# Reshaping a nanobody against an archaeal FeoA-like protein

The surface covered in this study lies on an archaeal ferrous iron transporter FeoA-like domain-containing protein. It consists mainly of a short helix and its flanking loops near the N-terminus, together with the C-terminal residue and outlying arginines. The binder is a nanobody of 122 residues. All structures and binding outcomes here are predictions from computed complexes, not measurements.

Target sequence: MMPLTIVTEGGECKVRSVRKTKTAPRLREMGFVDTAPLKVLSCNSAGVIVDLNGVRLALCRELASQIMVSC

Starting nanobody: QVQLQESGGGLVQAGGSLRLSCAASGRTSSINIVGWFRQAPGKEREFVAAVRMRSGDTYNADSVKGRFTISRDNAKNTVSLQMNSLKPEDTAVYYCAASLRKYSGSKPFAYWGQGTQVTVSS

The predicted pose of the binder on its target:
Amino acid sequence: MMPLTIVTEGGECKVRSVRKTKTAPRLREMGFVDTAPLKVLSCNSAGVIVDLNGVRLALCRELASQIMVSC
Amino acid sequence: QVQLQESGGGLVQAGGSLRLSCAASGRTSSINIVGWFRQAPGKEREFVAAVRMRSGDTYNADSVKGRFTISRDNAKNTVSLQMNSLKPEDTAVYYCAASLRKYSGSKPFAYWGQGTQVTVSS
């Protein structure tokens, strides 16, 4: 289990959890819930672009670091 | 190909410190991220800390924030994990792992060391 920010582009993962922060409920509402399939489309120091259940989402680095995945 | 070798593990009393080192060899210029993972008996392997080799950006698991510091030395192709204020629950086999900048598979960390045992006695 690792933070989304360290997944290499092209990585295919499943969401495992979100960190217990004040943004956690919103991240879960966006679909970052256990077992949700996720593919990293782009990753750099500013953030990541993912495909989450077929929806492309851009996350800043701070938010992305709160999402734990398994690949 | 990249090869990783961990060192610095051992037995230490609670409250003590250890410094782990990961030496990388082979095609090291293609490394993107080096991370430390650990696995305790009966538990899944878990993320500890990582560093992005080009930027120096670091990432720490919540369980080790404020106690562990990851650092890099690009000239020596090494990554270190300074572990302070050690607790018995830090007891595990610690693994160094690397990802490459041109990764096309589903596995983000393709290269792993053999692991080094860290044991923290109470």

Numbering is sequential along each chain rather than following an antibody scheme. At the outset, the binder's Ile33, Phe37, Phe47, Tyr59, Pro108 and Phe109 cover a largely nonpolar patch that includes the target's Met2, Pro3, Ile6 and Val7. Each candidate derives from, and is compared with, the best design so far, called the parent.

## Candidate 1: N32E

N32E is predicted to be favorable for binding. In the binder's CDR1, Asn32 only grazes the target's Thr8, whereas Glu32 rests against it, perhaps because it reaches farther. The binder's Ile33 also gains contact with Thr8, although Ser99 loses its hydrogen bond there. This candidate becomes the parent.

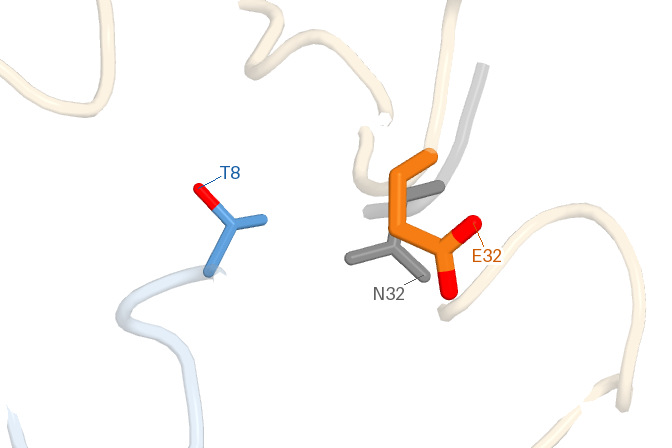
N32E near the target's Thr8, with the old side chain gray, the new one orange and target residues blue. These views use one predicted model apiece and draw its polar contacts as dashes; the description keeps to bonds found in a majority of the models.

## Candidate 2: E32I + K107Y + P108K

With E32I + K107Y + P108K, the binder is predicted to bind the target much less readily. In the parent, Glu32 meets the target's Thr8, while CDR3's Pro108 lies against the target's Cys71 and Lys107 brushes it. The candidate has no reliable placement, so its new contacts are unknown. Exchanging rigid proline for charged lysine may unsettle the loop.

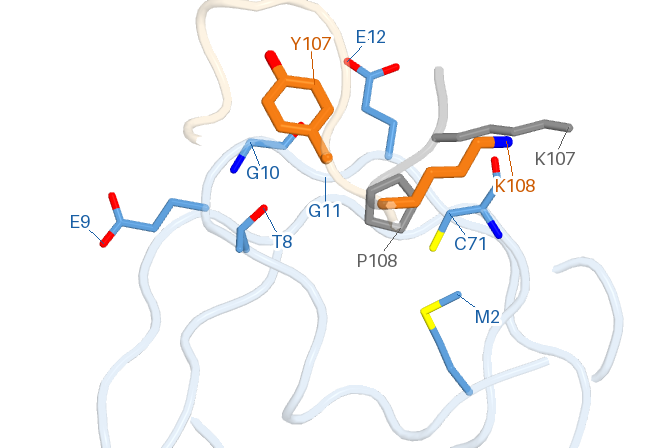
K107Y + P108K overlaid on the parent's pose, near the target's Met2, Thr8 to Glu12 and Cys71.

## Candidate 3: T58V + Y103F + F109L

After T58V + Y103F + F109L, predicted affinity is reduced. The parent's Thr58, in CDR2, hydrogen-bonds through its backbone to the target's Arg61. In CDR3, Tyr103 covers the target's Gly10 and Gly11, and Phe109 covers Met2 and Ile6. The substitutions remove hydroxyl groups and an aromatic ring, but the resulting complex is too uncertain to show which loss matters.

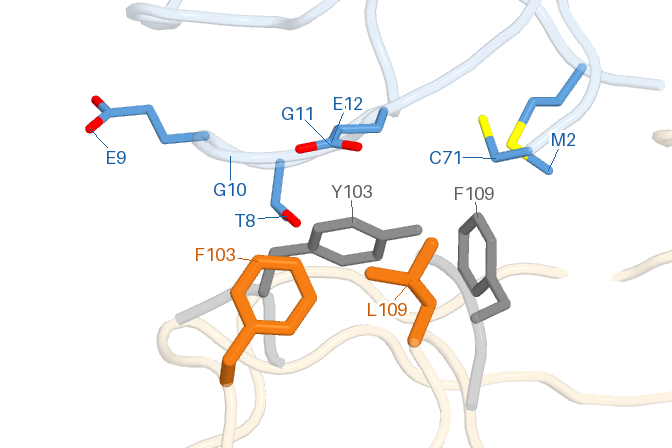
Y103F + F109L overlaid on the parent's pose, near the target's Met2, Gly10 and Gly11.

## Candidate 4: R52H + Y103W

Relative to the parent, R52H + Y103W is predicted to bind about the same. In CDR2, His52 preserves the hydrogen bond that Arg52 makes to the target's Thr5 backbone. Trp103 keeps tyrosine's glycine contacts, extends to the target's Val7, Thr8 and Cys71, and hydrogen-bonds to Thr8. The binder's Tyr59, Ser99 and Leu100 also gain hydrogen bonds. These contacts do not explain the lack of improvement, and the parent stays.

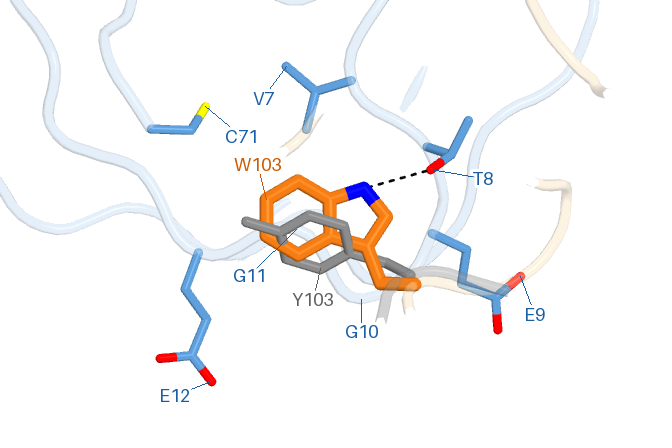
Y103W beside the target's Val7 to Glu12 and Cys71.

## Candidate 5: D57P + Y59K + F109H

D57P + Y59K + F109H is predicted to impair binding severely. In the parent's CDR2, Asp57 skims the target's Ser45 and Arg61, while Tyr59 lies across Thr5, Ile6 and Arg61. The candidate cannot be positioned with confidence. Plausibly, lysine is repelled by Arg61, and histidine is too polar to replace Phe109 on the nonpolar patch.

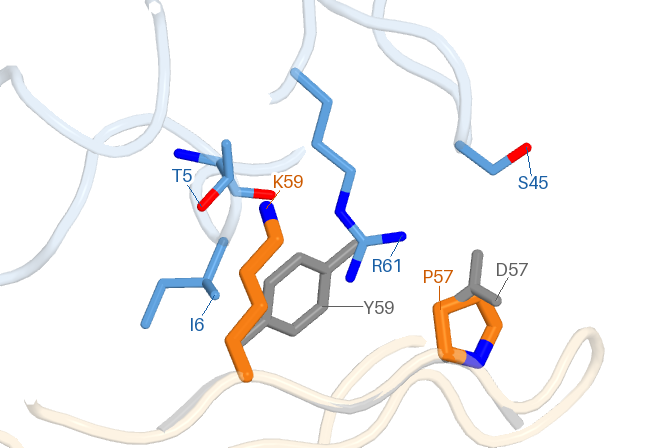
Y59K + D57P overlaid on the parent's pose, near the target's Thr5, Ile6, Ser45 and Arg61.

## Candidate 6: Y103M

What Y103M does to predicted binding is essentially nothing. The binder's Tyr103 touches the target's Gly10 and Gly11, while Met103 touches Thr8 and Gly10. An aromatic ring therefore seems dispensable here. The parent is retained.

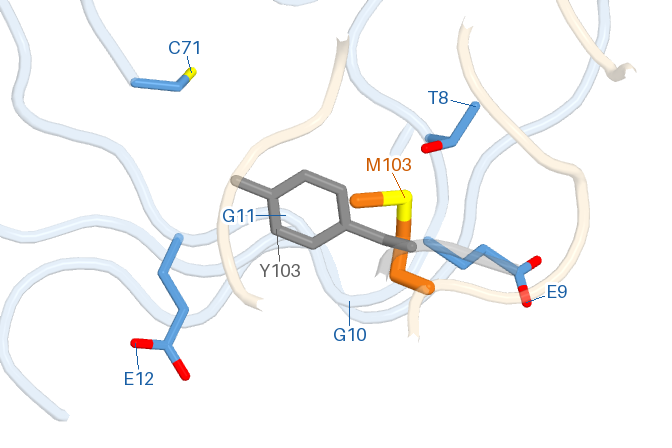
Y103M beside the target's Thr8 to Glu12 and Cys71.

## Candidate 7: A50L + Y103S

A50L + Y103S is predicted to be strongly unfavorable for binding. The parent's Ala50, in CDR2, sits at the edge of contact with the target's Ile6, and Tyr103 covers the glycine pair. Leucine might crowd Ile6, and serine gives up surface area, but no dependable complex emerges to separate these possibilities.

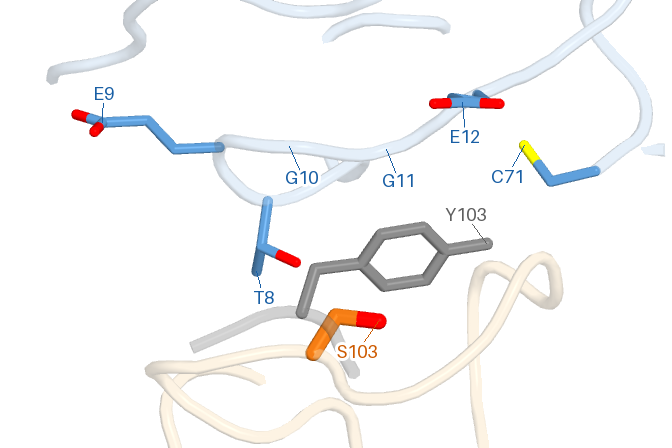
Y103S overlaid on the parent's pose, near the target's Thr8 to Glu12.

## Candidate 8: D57T

Carrying D57T, the binder is expected to bind the target as before. Its Asp57 only skims the target's Ser45 and Arg61, and Thr57 likewise skims Arg61, while neighboring Tyr59 loses contact with that arginine. The negative charge apparently contributes little in this parent, which stays in place.

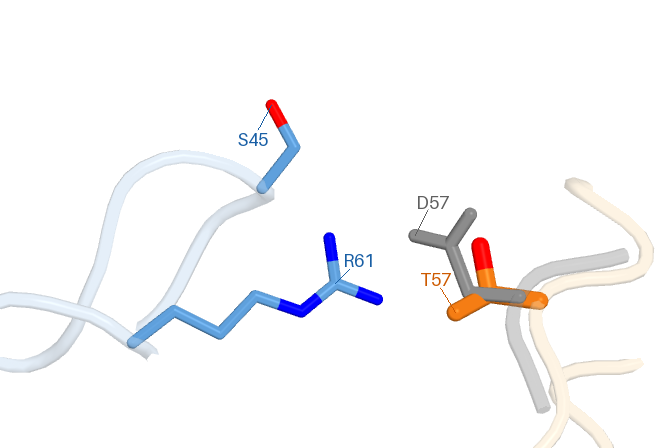
D57T near the target's Ser45 and Arg61.

## Candidate 9: L100F + P108Y + F109T

After L100F + P108Y + F109T, modelled affinity is sharply reduced. All lie in CDR3, where the parent's Leu100 grazes the target's Thr8, Pro108 meets Cys71, and Phe109 covers Met2 and Ile6. The candidate's placement is unresolved. Added rings at 100 and 108 may be unable to replace the one removed from the nonpolar patch.

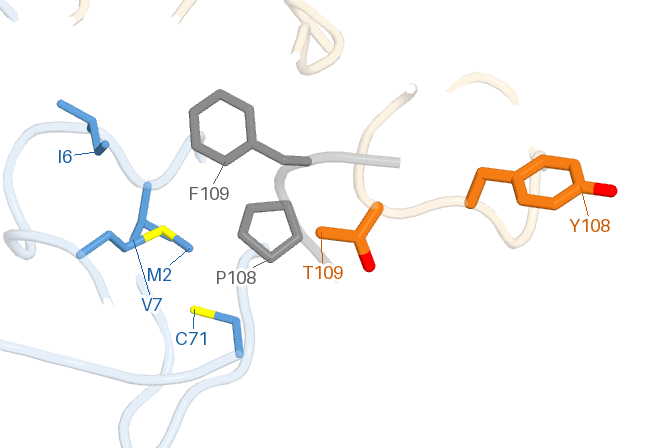
F109T + P108Y overlaid on the parent's pose, near the target's Met2, Ile6, Val7 and Cys71.

## Candidate 10: D57Y + P108I + F109T

Relative to the parent, D57Y + P108I + F109T probably binds far worse, according to the prediction. Tyrosine adds bulk near the target's Arg61, isoleucine removes proline's backbone constraint beside Cys71, and threonine offers Met2 and Ile6 little cover. No trustworthy complex results. The changes at 108 and 109 echo the previous candidate, casting suspicion on that pair.

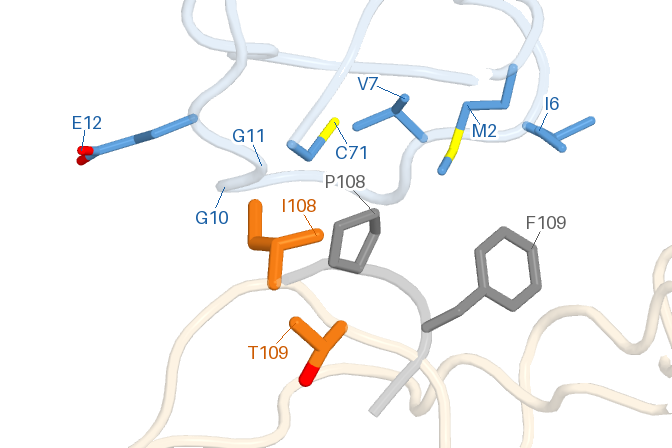
P108I + F109T overlaid on the parent's pose, near the target's Met2, Ile6, Val7 and Cys71.

## Candidate 11: D57N + Y59D + F109R

D57N + Y59D + F109R is expected to impair binding greatly. Asparagine is a mild change at a marginal contact, but the binder's Tyr59 and Phe109, both touching the target's Ile6, become charged. Burying charges there would likely be costly, although the modelled arrangement is too doubtful to confirm this.

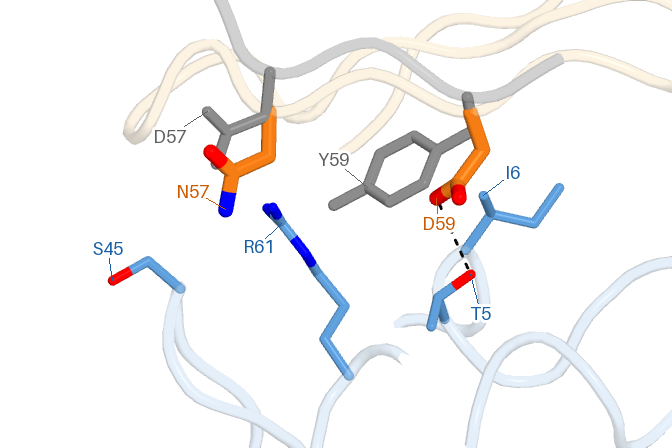
Y59D + D57N near the target's Thr5, Ile6, Ser45 and Arg61.

## Candidate 12: D57S + P108L

The effect of D57S + P108L on predicted binding is a large reduction, and no convincing complex forms. Since the binder tolerates threonine at 57, the likelier cause is losing Pro108 beside the target's Cys71. Leucine is also nonpolar, so proline's shape or rigidity may be what counts. Neither substitution is tested alone.

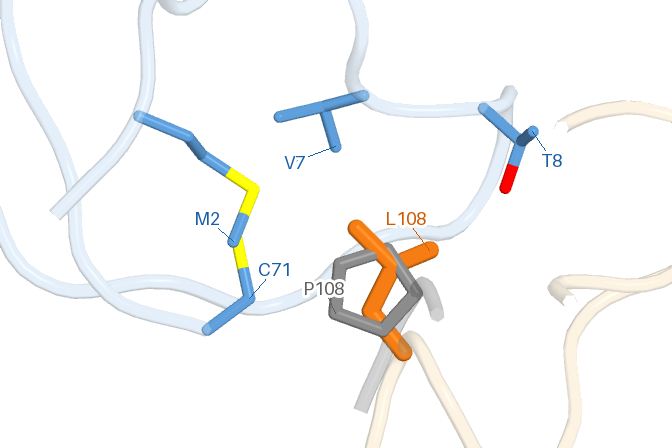
P108L near the target's Met2, Val7, Thr8 and Cys71.

## Candidate 13: Y103S + S106G

Y103S + S106G is predicted to be strongly favorable for binding. Where the binder's Tyr103 simply lies over the glycine pair, Ser103 hydrogen-bonds to the target's Thr8 and to the backbone of Thr8, Glu9 and Gly11, while still touching Gly10. Its own backbone also bonds to that of Glu9. Ser106 only brushes the target's Glu12 and Cys71, whereas Gly106 forms a backbone-to-backbone hydrogen bond with Glu12.

The binder's Lys102 now meets Glu9, and its Lys65 no longer sits close to the target's like-charged Arg19. Smaller residues seem to let CDR3 approach the target's main chain. The contrast with candidate 7 could reflect harm from Leu50, a need for Gly106, or both. This candidate becomes the parent.

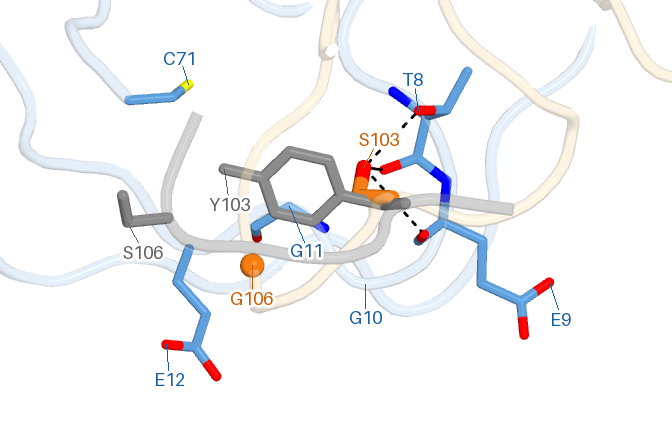
Y103S + S106G along the target's Thr8 to Glu12 and Cys71.

## Candidate 14: I33V + R52L + S55D

With I33V + R52L + S55D, the binder is predicted to bind the target more readily. In CDR1, Val33 keeps isoleucine's contact with the target's Ile6 but releases Thr8. In CDR2, Leu52 gives up arginine's Thr5 hydrogen bond and Asn44 contact to lie against Ile6. Asp55 trades serine's hydrogen bond to the target's Ser45 for a salt bridge with Arg61, and the binder's Tyr59 shifts from Arg61 to Ser65.

Better nonpolar cover and charge matching could both contribute. All three substitutions pass into the new parent.

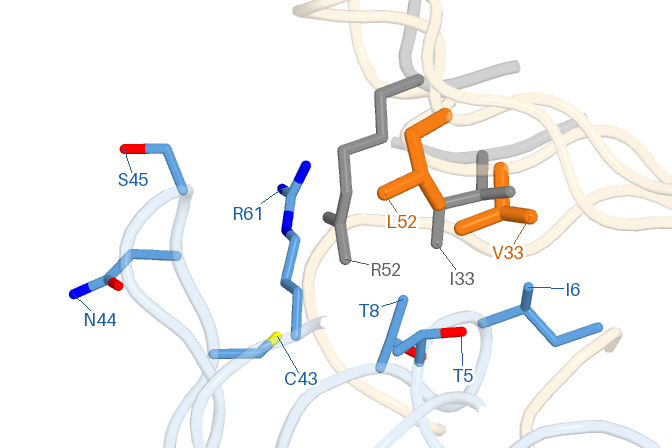
R52L + I33V near the target's Thr5, Ile6, Thr8, Asn44 and Arg61.

## Candidate 15: S103Y

After S103Y, computed affinity is reduced. The binder's Ser103 hydrogen bonds to the target's Thr8, Glu9 and Gly11 vanish, and the restored tyrosine hardly reaches Glu9. This single reversion shows that serine matters in the current parent, presumably because it fits close enough to bond with the main chain.

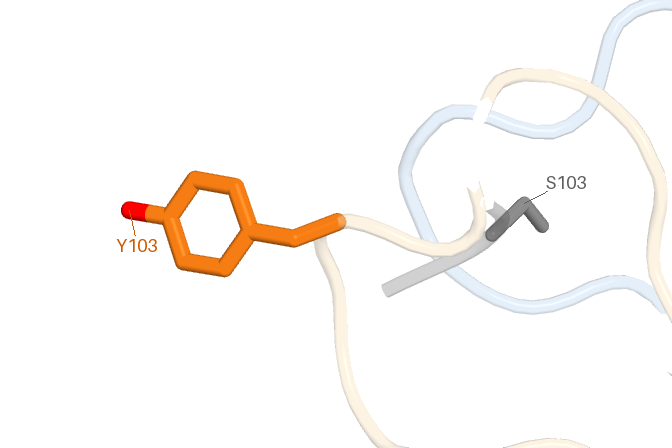
S103Y with the parent overlaid on the new pose, where no target residue is close enough to be drawn.

## Candidate 16: D57G + S103G

Relative to the parent, D57G + S103G is predicted to bind far worse. The binder's Asp57 by now forms a salt bridge with the target's Arg61, whereas Gly57 makes no lasting contact. Gly103 retains only the backbone bond to the target's Glu9, suggesting that small size cannot replace serine's hydroxyl.

The binder's Lys102 also leaves Glu9, and Lys107 loses a hydrogen bond to the target's Cys71 backbone. Tyr59 gains one to Arg61, apparently without compensating. Either substitution could account for much of the decline.

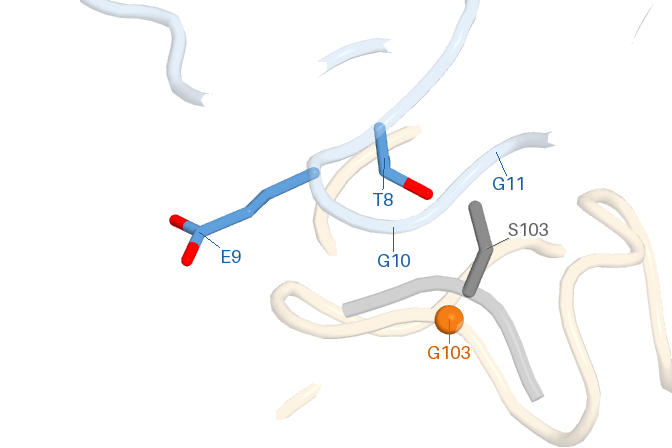
S103G beside the target's Thr8, Glu9, Gly10 and Gly11.

## Candidate 17: F109L

F109L is predicted to impair binding severely. The binder's Phe109 spans the target's Met2 and Ile6, and with leucine there the complex is no longer well defined. Nonpolar character alone seems insufficient, and the broad, flat ring is probably needed. This fits the decline of every earlier candidate that replaces Phe109.

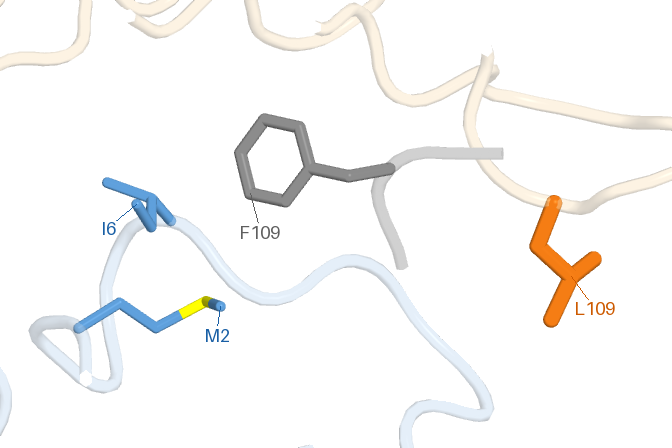
F109L overlaid on the parent's pose, near the target's Met2 and Ile6.

## Candidate 18: L52Y + Y59D + S99T

What L52Y + Y59D + S99T does to predicted binding is reduce it greatly. The parent's Leu52 touches the target's Ile6, Tyr59 covers Thr5, Ile6 and Ser65, and CDR3's Ser99 meets Thr8. The new contacts cannot be established. Crowding at 52 or 99 is possible, as is a penalty for placing charge beside Ile6, as in candidate 11.

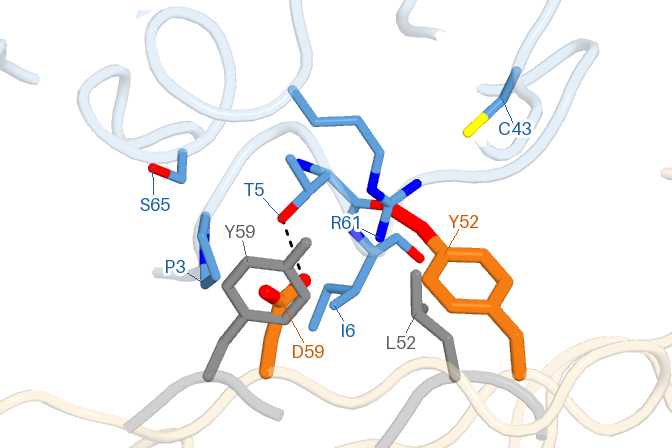
Y59D + L52Y near the target's Pro3, Thr5, Ile6, Arg61 and Ser65.

## Candidate 19: K102R

K102R is predicted to be neutral for binding. In CDR3, Lys102 lies against the target's Glu9, and Arg102 forms a salt bridge with it. Exchanging one positive side chain for another may add little once the cost of shedding water is paid. The parent is kept.

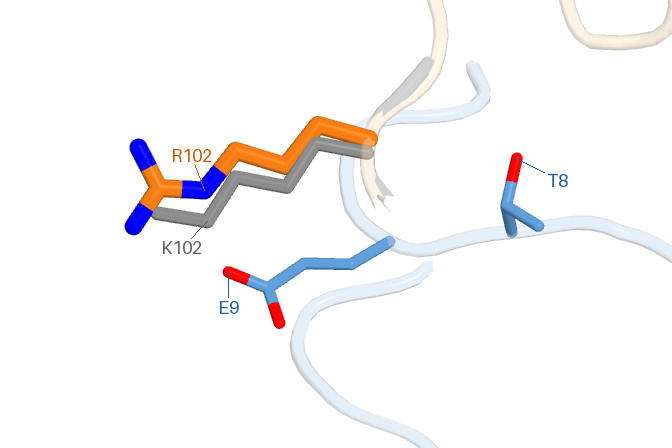
K102R near the target's Thr8 and Glu9.

## What this target asks of a binder

The best design is candidate 14, carrying N32E + I33V + R52L + S55D + Y103S + S106G. It is predicted to bind far better than the starting nanobody, with a confidently modelled interface.

Final nanobody: QVQLQESGGGLVQAGGSLRLSCAASGRTSSIEVVGWFRQAPGKEREFVAAVLMRDGDTYNADSVKGRFTISRDNAKNTVSLQMNSLKPEDTAVYYCAASLRKSSGGKPFAYWGQGTQVTVSS

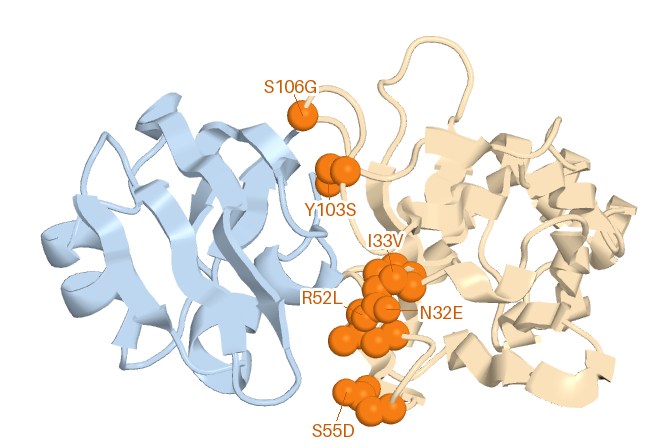
The whole final complex, with the target pale blue, the binder pale orange and side chains that differ from the start as orange spheres.

The predictions favor close nonpolar cover of the target's Met2, Pro3 and Ile6, supplied by the binder's Val33, Phe37, Phe47, Ala50, Leu52, Tyr59 and Phe109. The evidence is clearest for keeping Phe109. Tyr59, and Pro108 against the target's Val7 and Cys71, also appear worth preserving, though they are replaced only in combinations.

Along the target's Thr8 to Glu12, the predictions favor Glu32 against Thr8 and a close CDR3 approach, with a small hydroxyl-bearing serine at 103 and glycine at 106. Lysine or arginine serves at 102, facing Glu9. The target's arginines are matched by acidic binder residues: Asp55 and Asp57 for Arg61, and framework Asp62 for Arg19.

The predictions argue against placing charges on the nonpolar patch, shrinking the ring at 109, or returning tyrosine to 103 once the loop lies along the target's backbone.